# A minibinder against a Pseudomonas colicin immunity protein

The target, a colicin immunity protein from an unclassified Pseudomonas, or possibly one domain of it: MKVIKLMPDYQCFPLWSLSPDSIGNVDPEELPISQELKADLISWALKYDDTLDEEYPPDSGFSSEEDEAGFNKEGEHLFERLKAELKGYVVVLK

The starting binder, 65 residues long: RSRALEAAKEIIDRYPEDSSLAYIYALRYLKLPGPSDEDARELVEYYSEKFPEKADVLERLLRSR

Modelled complex:
């Protein structure tokens, strides 16, 4: 069973394989999904990277609760789009 | 001396269900100019045992130090 987790983290793709035989960070280009979804996943990951405090990573964060909420809403939409386009995968958020 | 290494491991242990928080502190440690390559590798191995899905990202970061 193929399991993909949608989870942003710094300086990496926001997709993680949890399948026992292929665990790791997943480049969206490796998935059978539309070019539009690939681009939107990358754009979303780059928005997350913009919040990284490279001098002191534990201080990282969005500049407002509004920006954070908007980011999370985009993530929910991406999650639903992934579930709709990925056949043969279980898509999770955790 | 591995006091900084042990402190980083303690953060990972304190939040065993929050891979993102642990990752932020691993990034902090890996960006320090002081850790030896051996200590940095030990932290990456410790983190990867707890959060195997992030192992390849941390290996990439370790190589780019």
């Amino acid at each position: 069973m193929k399991v993909i987790k949608l989870m942003p983290d710094y300086q990496c793709f926001p997709l993680w394989s949890l399948s026992p035989d292929s665990i790791g960070n997943v480049d969206p280009e490796e998935l059978p999904i539309s070019q539009e979804l690939k681009a939107d996943l990358i754009s979303w990951a780059l928005k997350y990277d913009d919040t990284l405090d490279e001098e002191y990573p534990p201080d990282s964060g969005f500049s407002s609760e509004e920006d954070e909420a908007g980011f999370n809403k985009e993530g929910e939409h991406l999650f639903e789009r992934l579930k709709a386009e990925l056949k043969g995968y279980v898509v999770v958020l955790k | 001396r591995s006091r900084a290494l042990e402190a980083a491991k303690e953060i990972i242990d304190r939040y065993p269900e929050d891979s993102s928080l642990a990752y932020i502190y691993a990034l902090r440690y890996l960006k320090l100019p002081g850790p030896s390559d051996e200590d940095a590798r030990e932290l990456v191995e410790y983190y990867s045992e707890k959060f195997p899905e992030k192992a390849d990202v941390l290996e990439r970061l370790l190589r780019s130090r």

The site on the target consists mostly of loops, comprising D9 to F13, I23 to N25, and L52, E54 and Y56. A strand contributes W16, and a helix contributes P57 and P58. The starting binder cannot be placed on the target with confidence. All structures and outcomes here come from computation, not experiment. Each step alters the working design, meaning the best design so far.

## Binder helices 2 and 4

Step 1 makes the change I24F in helix 2, where the contacts of the isoleucine are unknown. If the binder is changed this way, it is predicted to bind less strongly. Its placement remains uncertain, so contacts cannot explain the result. I24 stays.

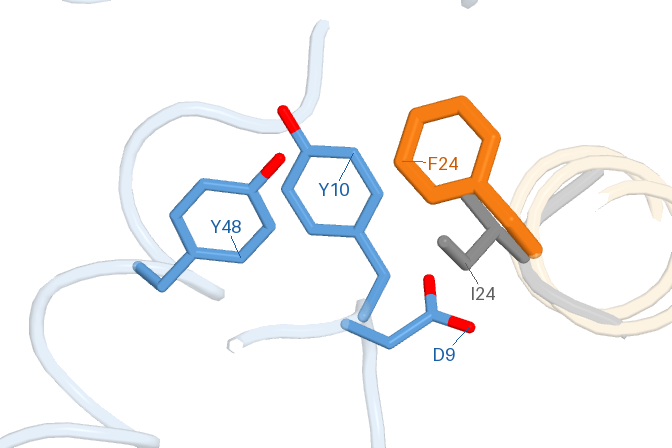
I24F near target D9, Y10 and Y48, with the old binder laid onto the new pose, the old side chain gray, the new one orange and target residues blue. Here and below, any dashes link polar atoms that lie close in one sampled model; the text counts only contacts that most of the models share.

Step 2 makes D56N in helix 4, again with no reliable earlier contacts. Were the binder to take on this change, the expected result would be improved binding. A defined pose appears, in which binder N56 rests against target G24 and N25 and hydrogen-bonds to the N25 backbone. Asparagine is neutral and, unlike aspartate, can donate a hydrogen bond, which may suit this loop. The working design adopts N56.

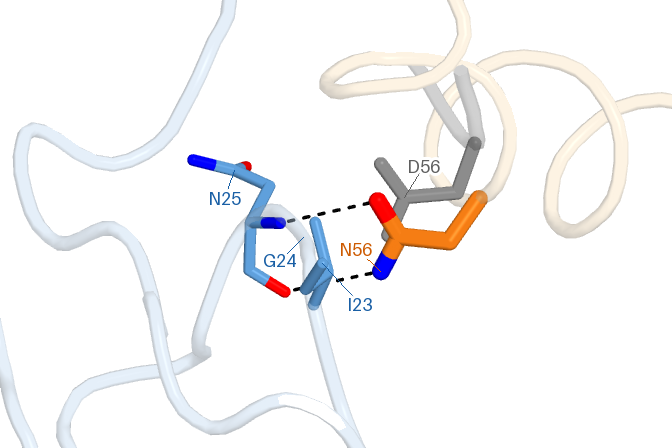
D56N beside target I23, G24 and N25.

Step 3 combines I24F, Y25M, R28E and K31W in helix 2. Binder I24 touches target Y10, Q11, L52 and P57. Binder Y25 and R28 also meet that proline, R28 hydrogen-bonds to the target's E54 backbone, and binder K31 grazes target Q11. The model suggests that these changes leave affinity far lower. The pose becomes uncertain, no one change can be blamed, and all are discarded.

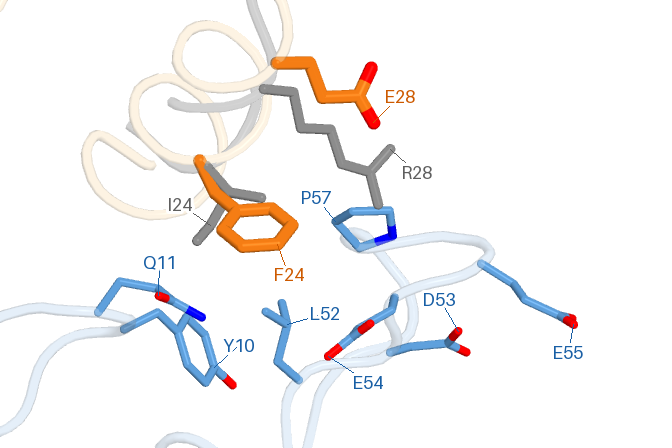
I24F and R28E laid onto the earlier pose, near target Y10, Q11, L52 to E55 and P57.

Step 4 makes R28L alone, replacing the arginine that reaches target E54 and P57. The predicted verdict is a much worse binder. No dependable pose remains, plausibly because a leucine side chain cannot hydrogen-bond to the target backbone. R28 stays.

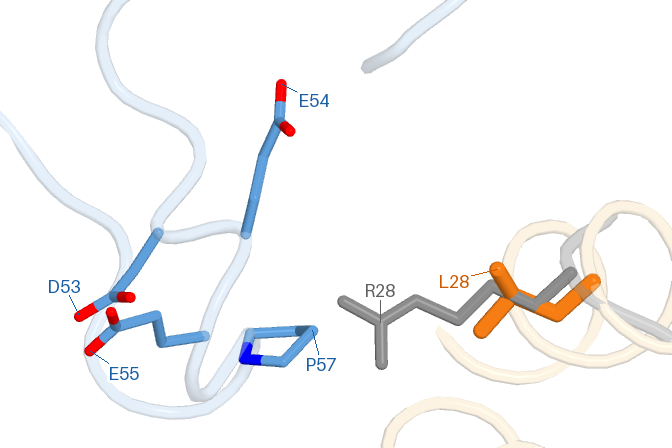
R28L laid onto the earlier pose, near target D53, E54, E55 and P57.

## Around target Q11 and F13

Step 5 combines Y23M, I24V, L32R and S64A. Binder Y23 lies against target Q11 and C12 and hydrogen-bonds to the Q11 backbone, while binder I24 meets target Y10, Q11, L52 and P57. The other two have no lasting contact. If the binder receives these changes, it is predicted to bind far more strongly.

Binder M23 loses the tyrosine's contacts, V24 keeps all its predecessor's partners except target Q11, and binder R60 now leans on target F13. Smaller side chains may let the binder seat better, though no change is tested separately. All four carry forward.

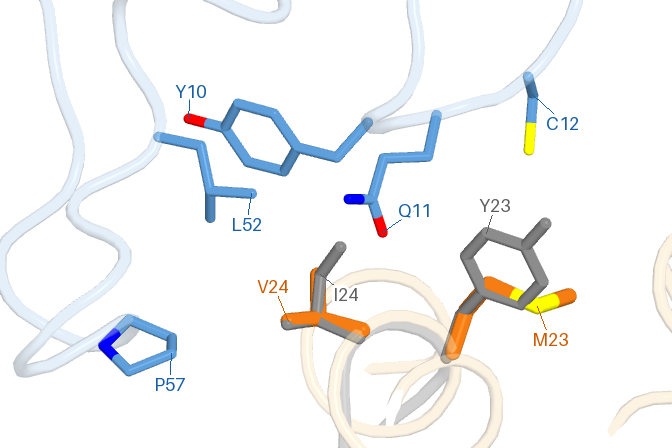
I24V and Y23M with target Y10, Q11, C12, L52 and P57.

Step 6 pairs L27M with R60Q. Binder L27, in helix 2, touches target Q11. Binder R60, in helix 4, lies against target F13 and hydrogen-bonds to both the backbone and side chain of target N25. Were the binder to take on this pair, the computed result would be weaker binding. M27 still meets target Q11, but Q60 makes no stable contact, so losing the arginine is the likelier cause. Neither is kept.

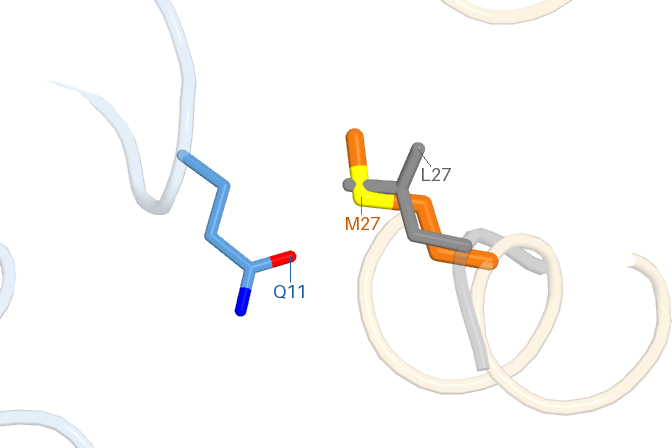
L27M beside target Q11.

Step 7 combines Y15F, K31R, E53Q and R60E. In the binder's loops, Y15 touches target P58, and E53 brushes target W16, I23 and G24. Binder K31 now has no regular partner, while R60 holds target F13 and N25. The model suggests that affinity falls sharply. The pose is no longer reliable. Reversing the charge at position 60 could contribute, but so could the other changes. The set is dropped.

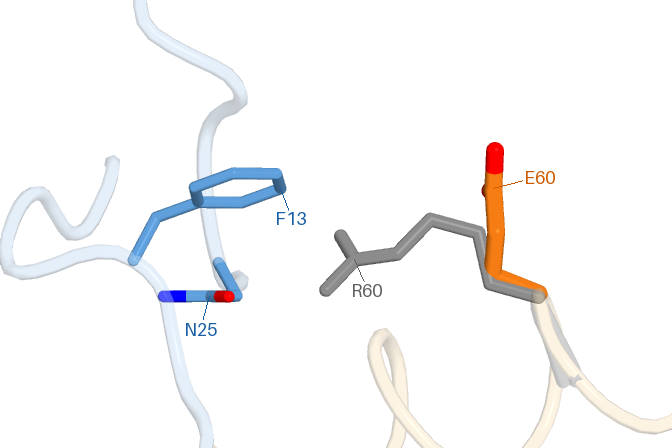
R60E laid onto the earlier pose, near target F13 and N25.

## Around the target's prolines

Step 8 makes L21I in helix 2, where the leucine lies against target P57 and P58. The prediction is a better binder. Isoleucine touches the same prolines, so the contacts alone do not explain the gain, although its different branching may fit their rings more closely. I21 joins the working design.

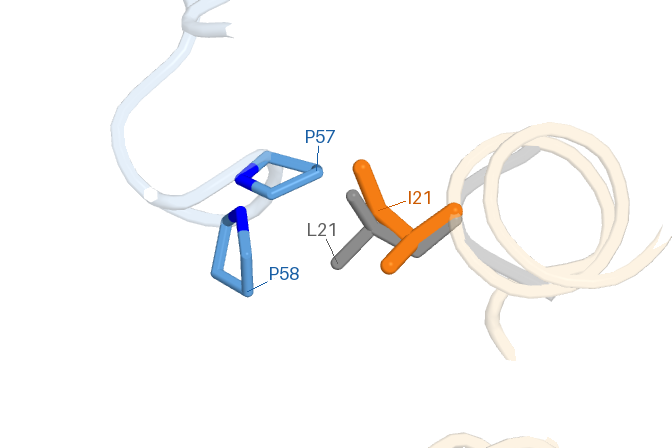
L21I beside target P57 and P58.

Step 9 makes Y15V, replacing the loop tyrosine that rests on target P58. If so changed, the binder is expected to bind far less strongly. Valine makes no lasting contact. Aromatic rings stack well on proline, and the short valine probably cannot reach it. Y15 stays.

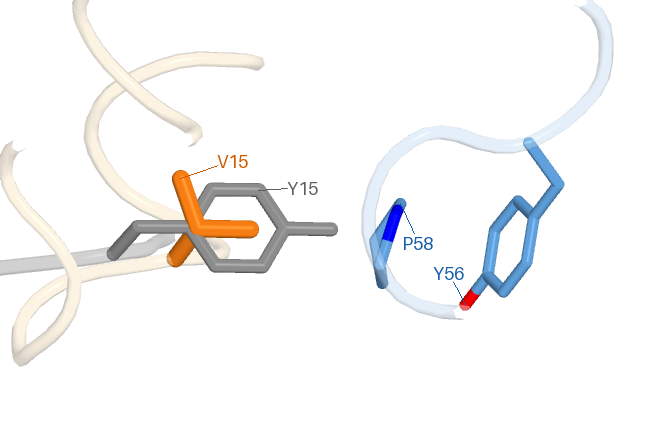
Y15V with target Y56 and P58.

Step 10 makes V24Y, where the valine nestles among target Y10, L52 and P57. Were the binder to take on tyrosine here, the predicted result would be a large loss of binding. The variant cannot be placed reliably. Together with I24F, this suggests too little room for an aromatic ring. V24 stays.

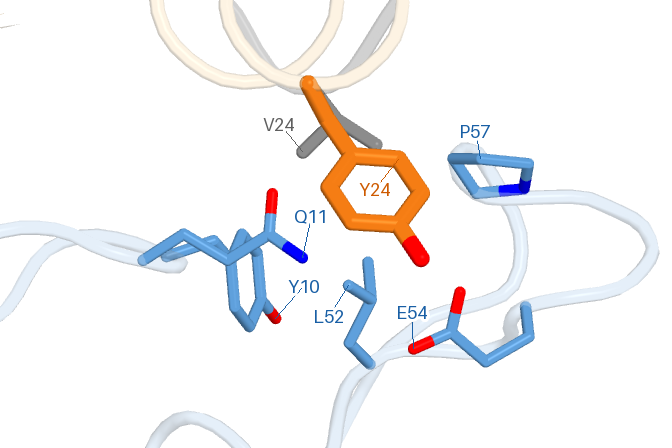
V24Y laid onto the earlier pose, near target Y10, Q11, L52, E54 and P57.

## Around target D9 and W16

Step 11 makes K54E in a binder loop. The lysine forms a salt bridge with target D9 and lies against target W16. The model suggests that this leaves affinity much lower. The pose loses definition, probably because glutamate turns attraction to the aspartate into repulsion. K54 stays.

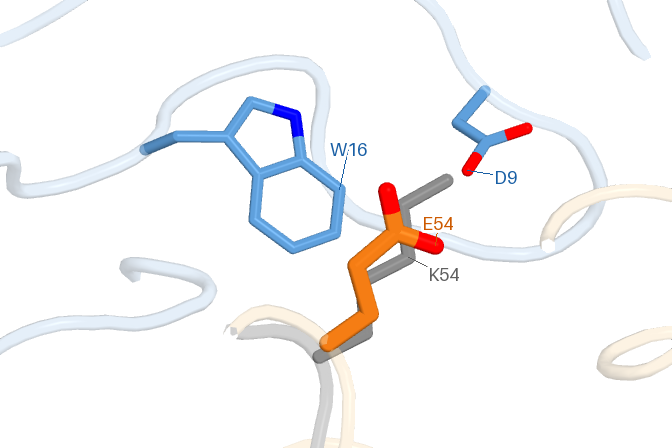
K54E laid onto the earlier pose, near target D9 and W16.

Step 12 combines Y15F, S20D, L27F and E53D. Binder Y15 meets target P58, S20 in helix 2 hydrogen-bonds to target D9, L27 touches target Q11, and E53 skims target W16, I23 and G24. The computed verdict is a far worse binder. No trustworthy pose emerges. An aspartate beside target D9 may be repelled, but its effect cannot be separated from the rest. None is kept.

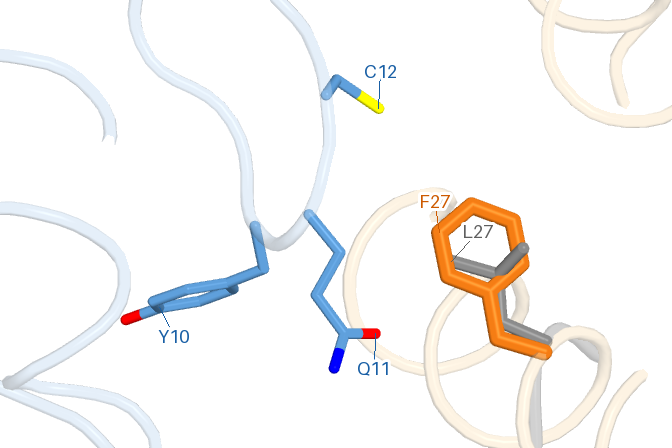
L27F laid onto the earlier pose, near target Y10, Q11 and C12.

## Across the binder's helices and loops

Step 13 makes Y47F in helix 3, where the tyrosine has no persistent contact with the target. If the binder loses this hydroxyl, it is predicted to bind more strongly. F47 also stays out of the interface, but binder M23 now touches target D9. The effect may be indirect, through a shift in how the helices sit together. F47 carries forward.

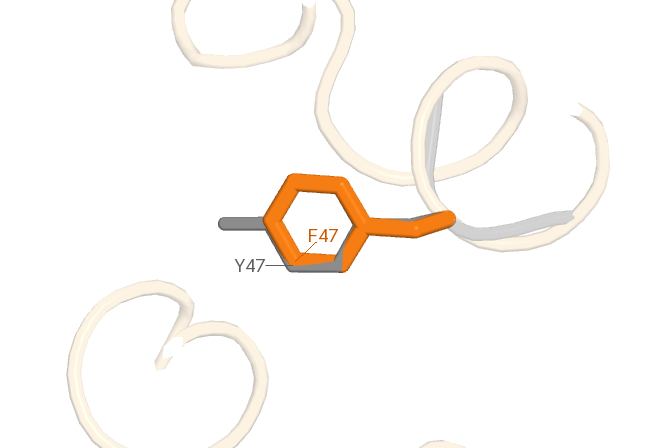
Y47F, with no target residue close enough to draw.

Step 14 makes Y25V in helix 2, where the tyrosine now covers target P57 and P58. Were the binder to take on valine here, the expected result would be much weaker binding. V25 keeps neither contact. As at binder position 15, valine seems too short to replace a ring against proline. Y25 stays.

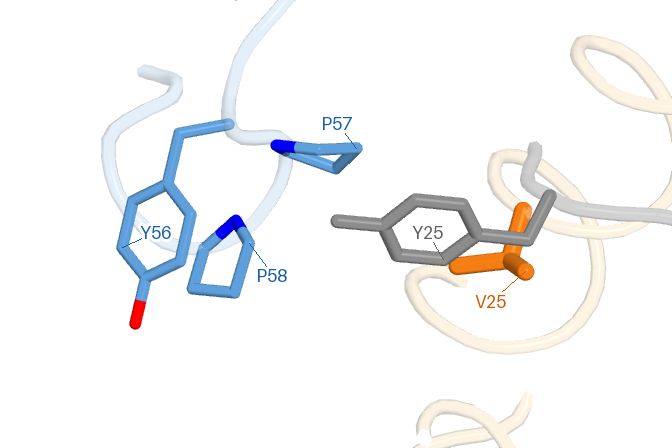
Y25V with target Y56, P57 and P58.

Step 15 pairs L27F with R60E, replacing the leucine at target Q11 and the arginine at target F13 and N25. The model suggests that affinity ends up far lower. Binder F27 retains its contact, whereas E60 holds neither partner. This echoes step 6 and points to the arginine, although both steps also alter position 27. The pair is discarded.

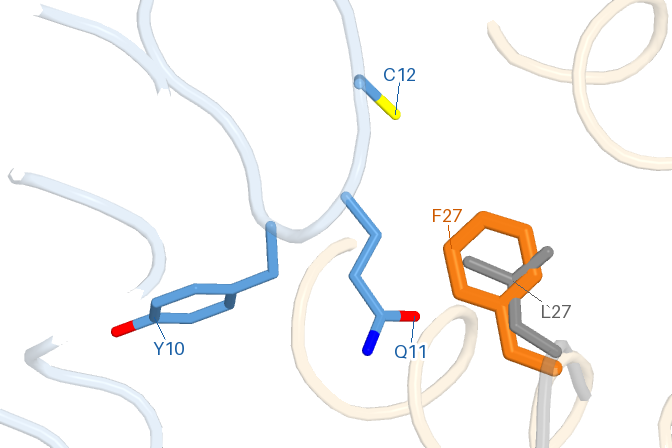
L27F beside target Y10, Q11 and C12.

Step 16 pairs R1Q with P35V, at binder loop positions that do not consistently touch the target. The prediction is an improved binder. Neither new residue gains a partner, so the contacts leave the benefit unexplained. Both enter the working design.

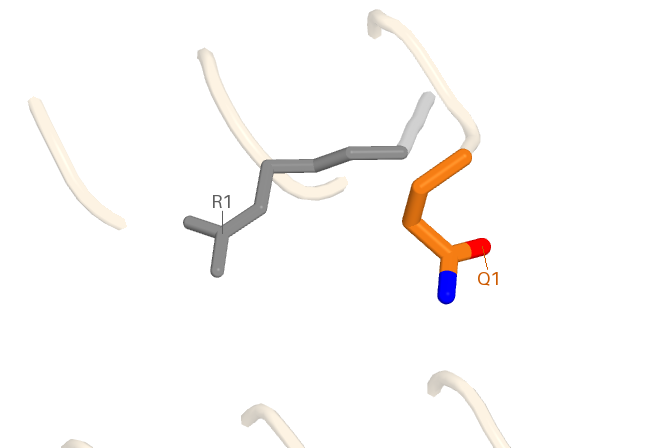
R1Q, with no target residue near enough to show.

Step 17 makes N56I, replacing the asparagine that touches target G24 and N25 and hydrogen-bonds to the latter's backbone. If the binder carries isoleucine here, it is predicted to bind much less strongly. I56 touches only target G24, although binder R60 gains packing against target N25. Neither isoleucine nor the original aspartate offers a side-chain hydrogen-bond donor, which may explain the preference for asparagine. N56 stays.

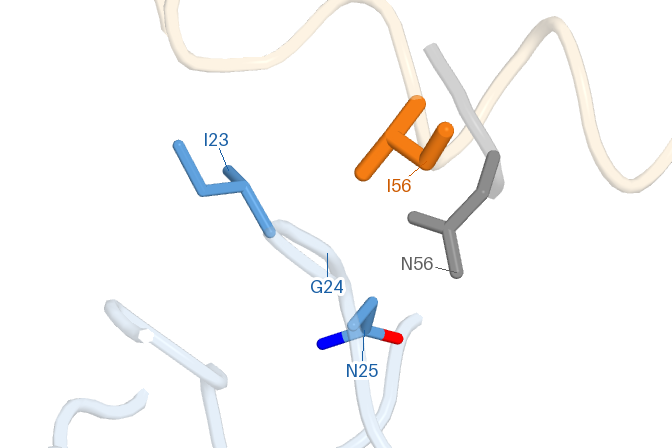
N56I beside target I23, G24 and N25.

## The whole interface

The best design carries R1Q, L21I, Y23M, I24V, L32R, P35V, Y47F, D56N and S64A. It has a confidently modelled interface and is predicted to bind far better than the starting binder.

Its sequence: QSRALEAAKEIIDRYPEDSSIAMVYALRYLKRPGVSDEDARELVEYFSEKFPEKANVLERLLRAR

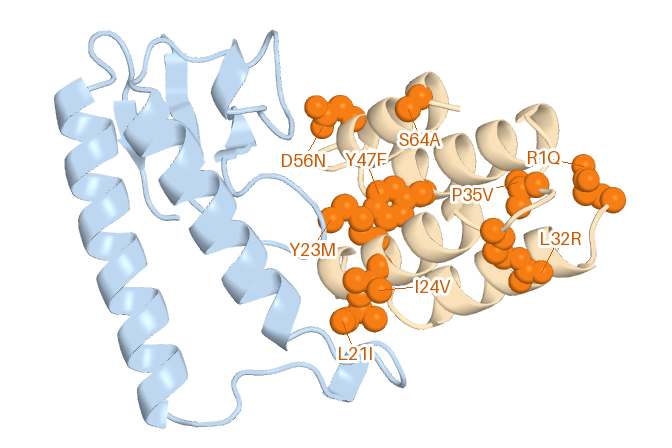
The final complex, with the target pale blue, the binder pale orange and side chains that differ from the start as orange spheres.

The predictions favor a binder that covers the target's prolines with aromatic and branched side chains: Y15 on target P58, Y25 on target P57, and I21 on both. At binder position 24 they favor a compact aliphatic residue among target Y10, L52 and P57. Further packing comes from binder M23 on target D9, L27 on target Q11, and V57 on target C12, W16 and N25, though none of these is tested alone.

The favored polar contacts surround this packing. Binder K54 supplies a positive charge for target D9, R28 reaches the target's E54 backbone, and the amide of N56 bonds to the target's N25 backbone. Binder S20 at target D9 and R60 at target F13 and N25 also appear useful, on evidence from combined changes only.

The predictions argue against aromatic bulk at binder position 24, valine in place of the tyrosines at 15 and 25, negative charge facing target D9, and hydrophobic replacements at 28 or 56. They also favor examining positions outside the interface, where a change such as Y47F can improve modelled binding.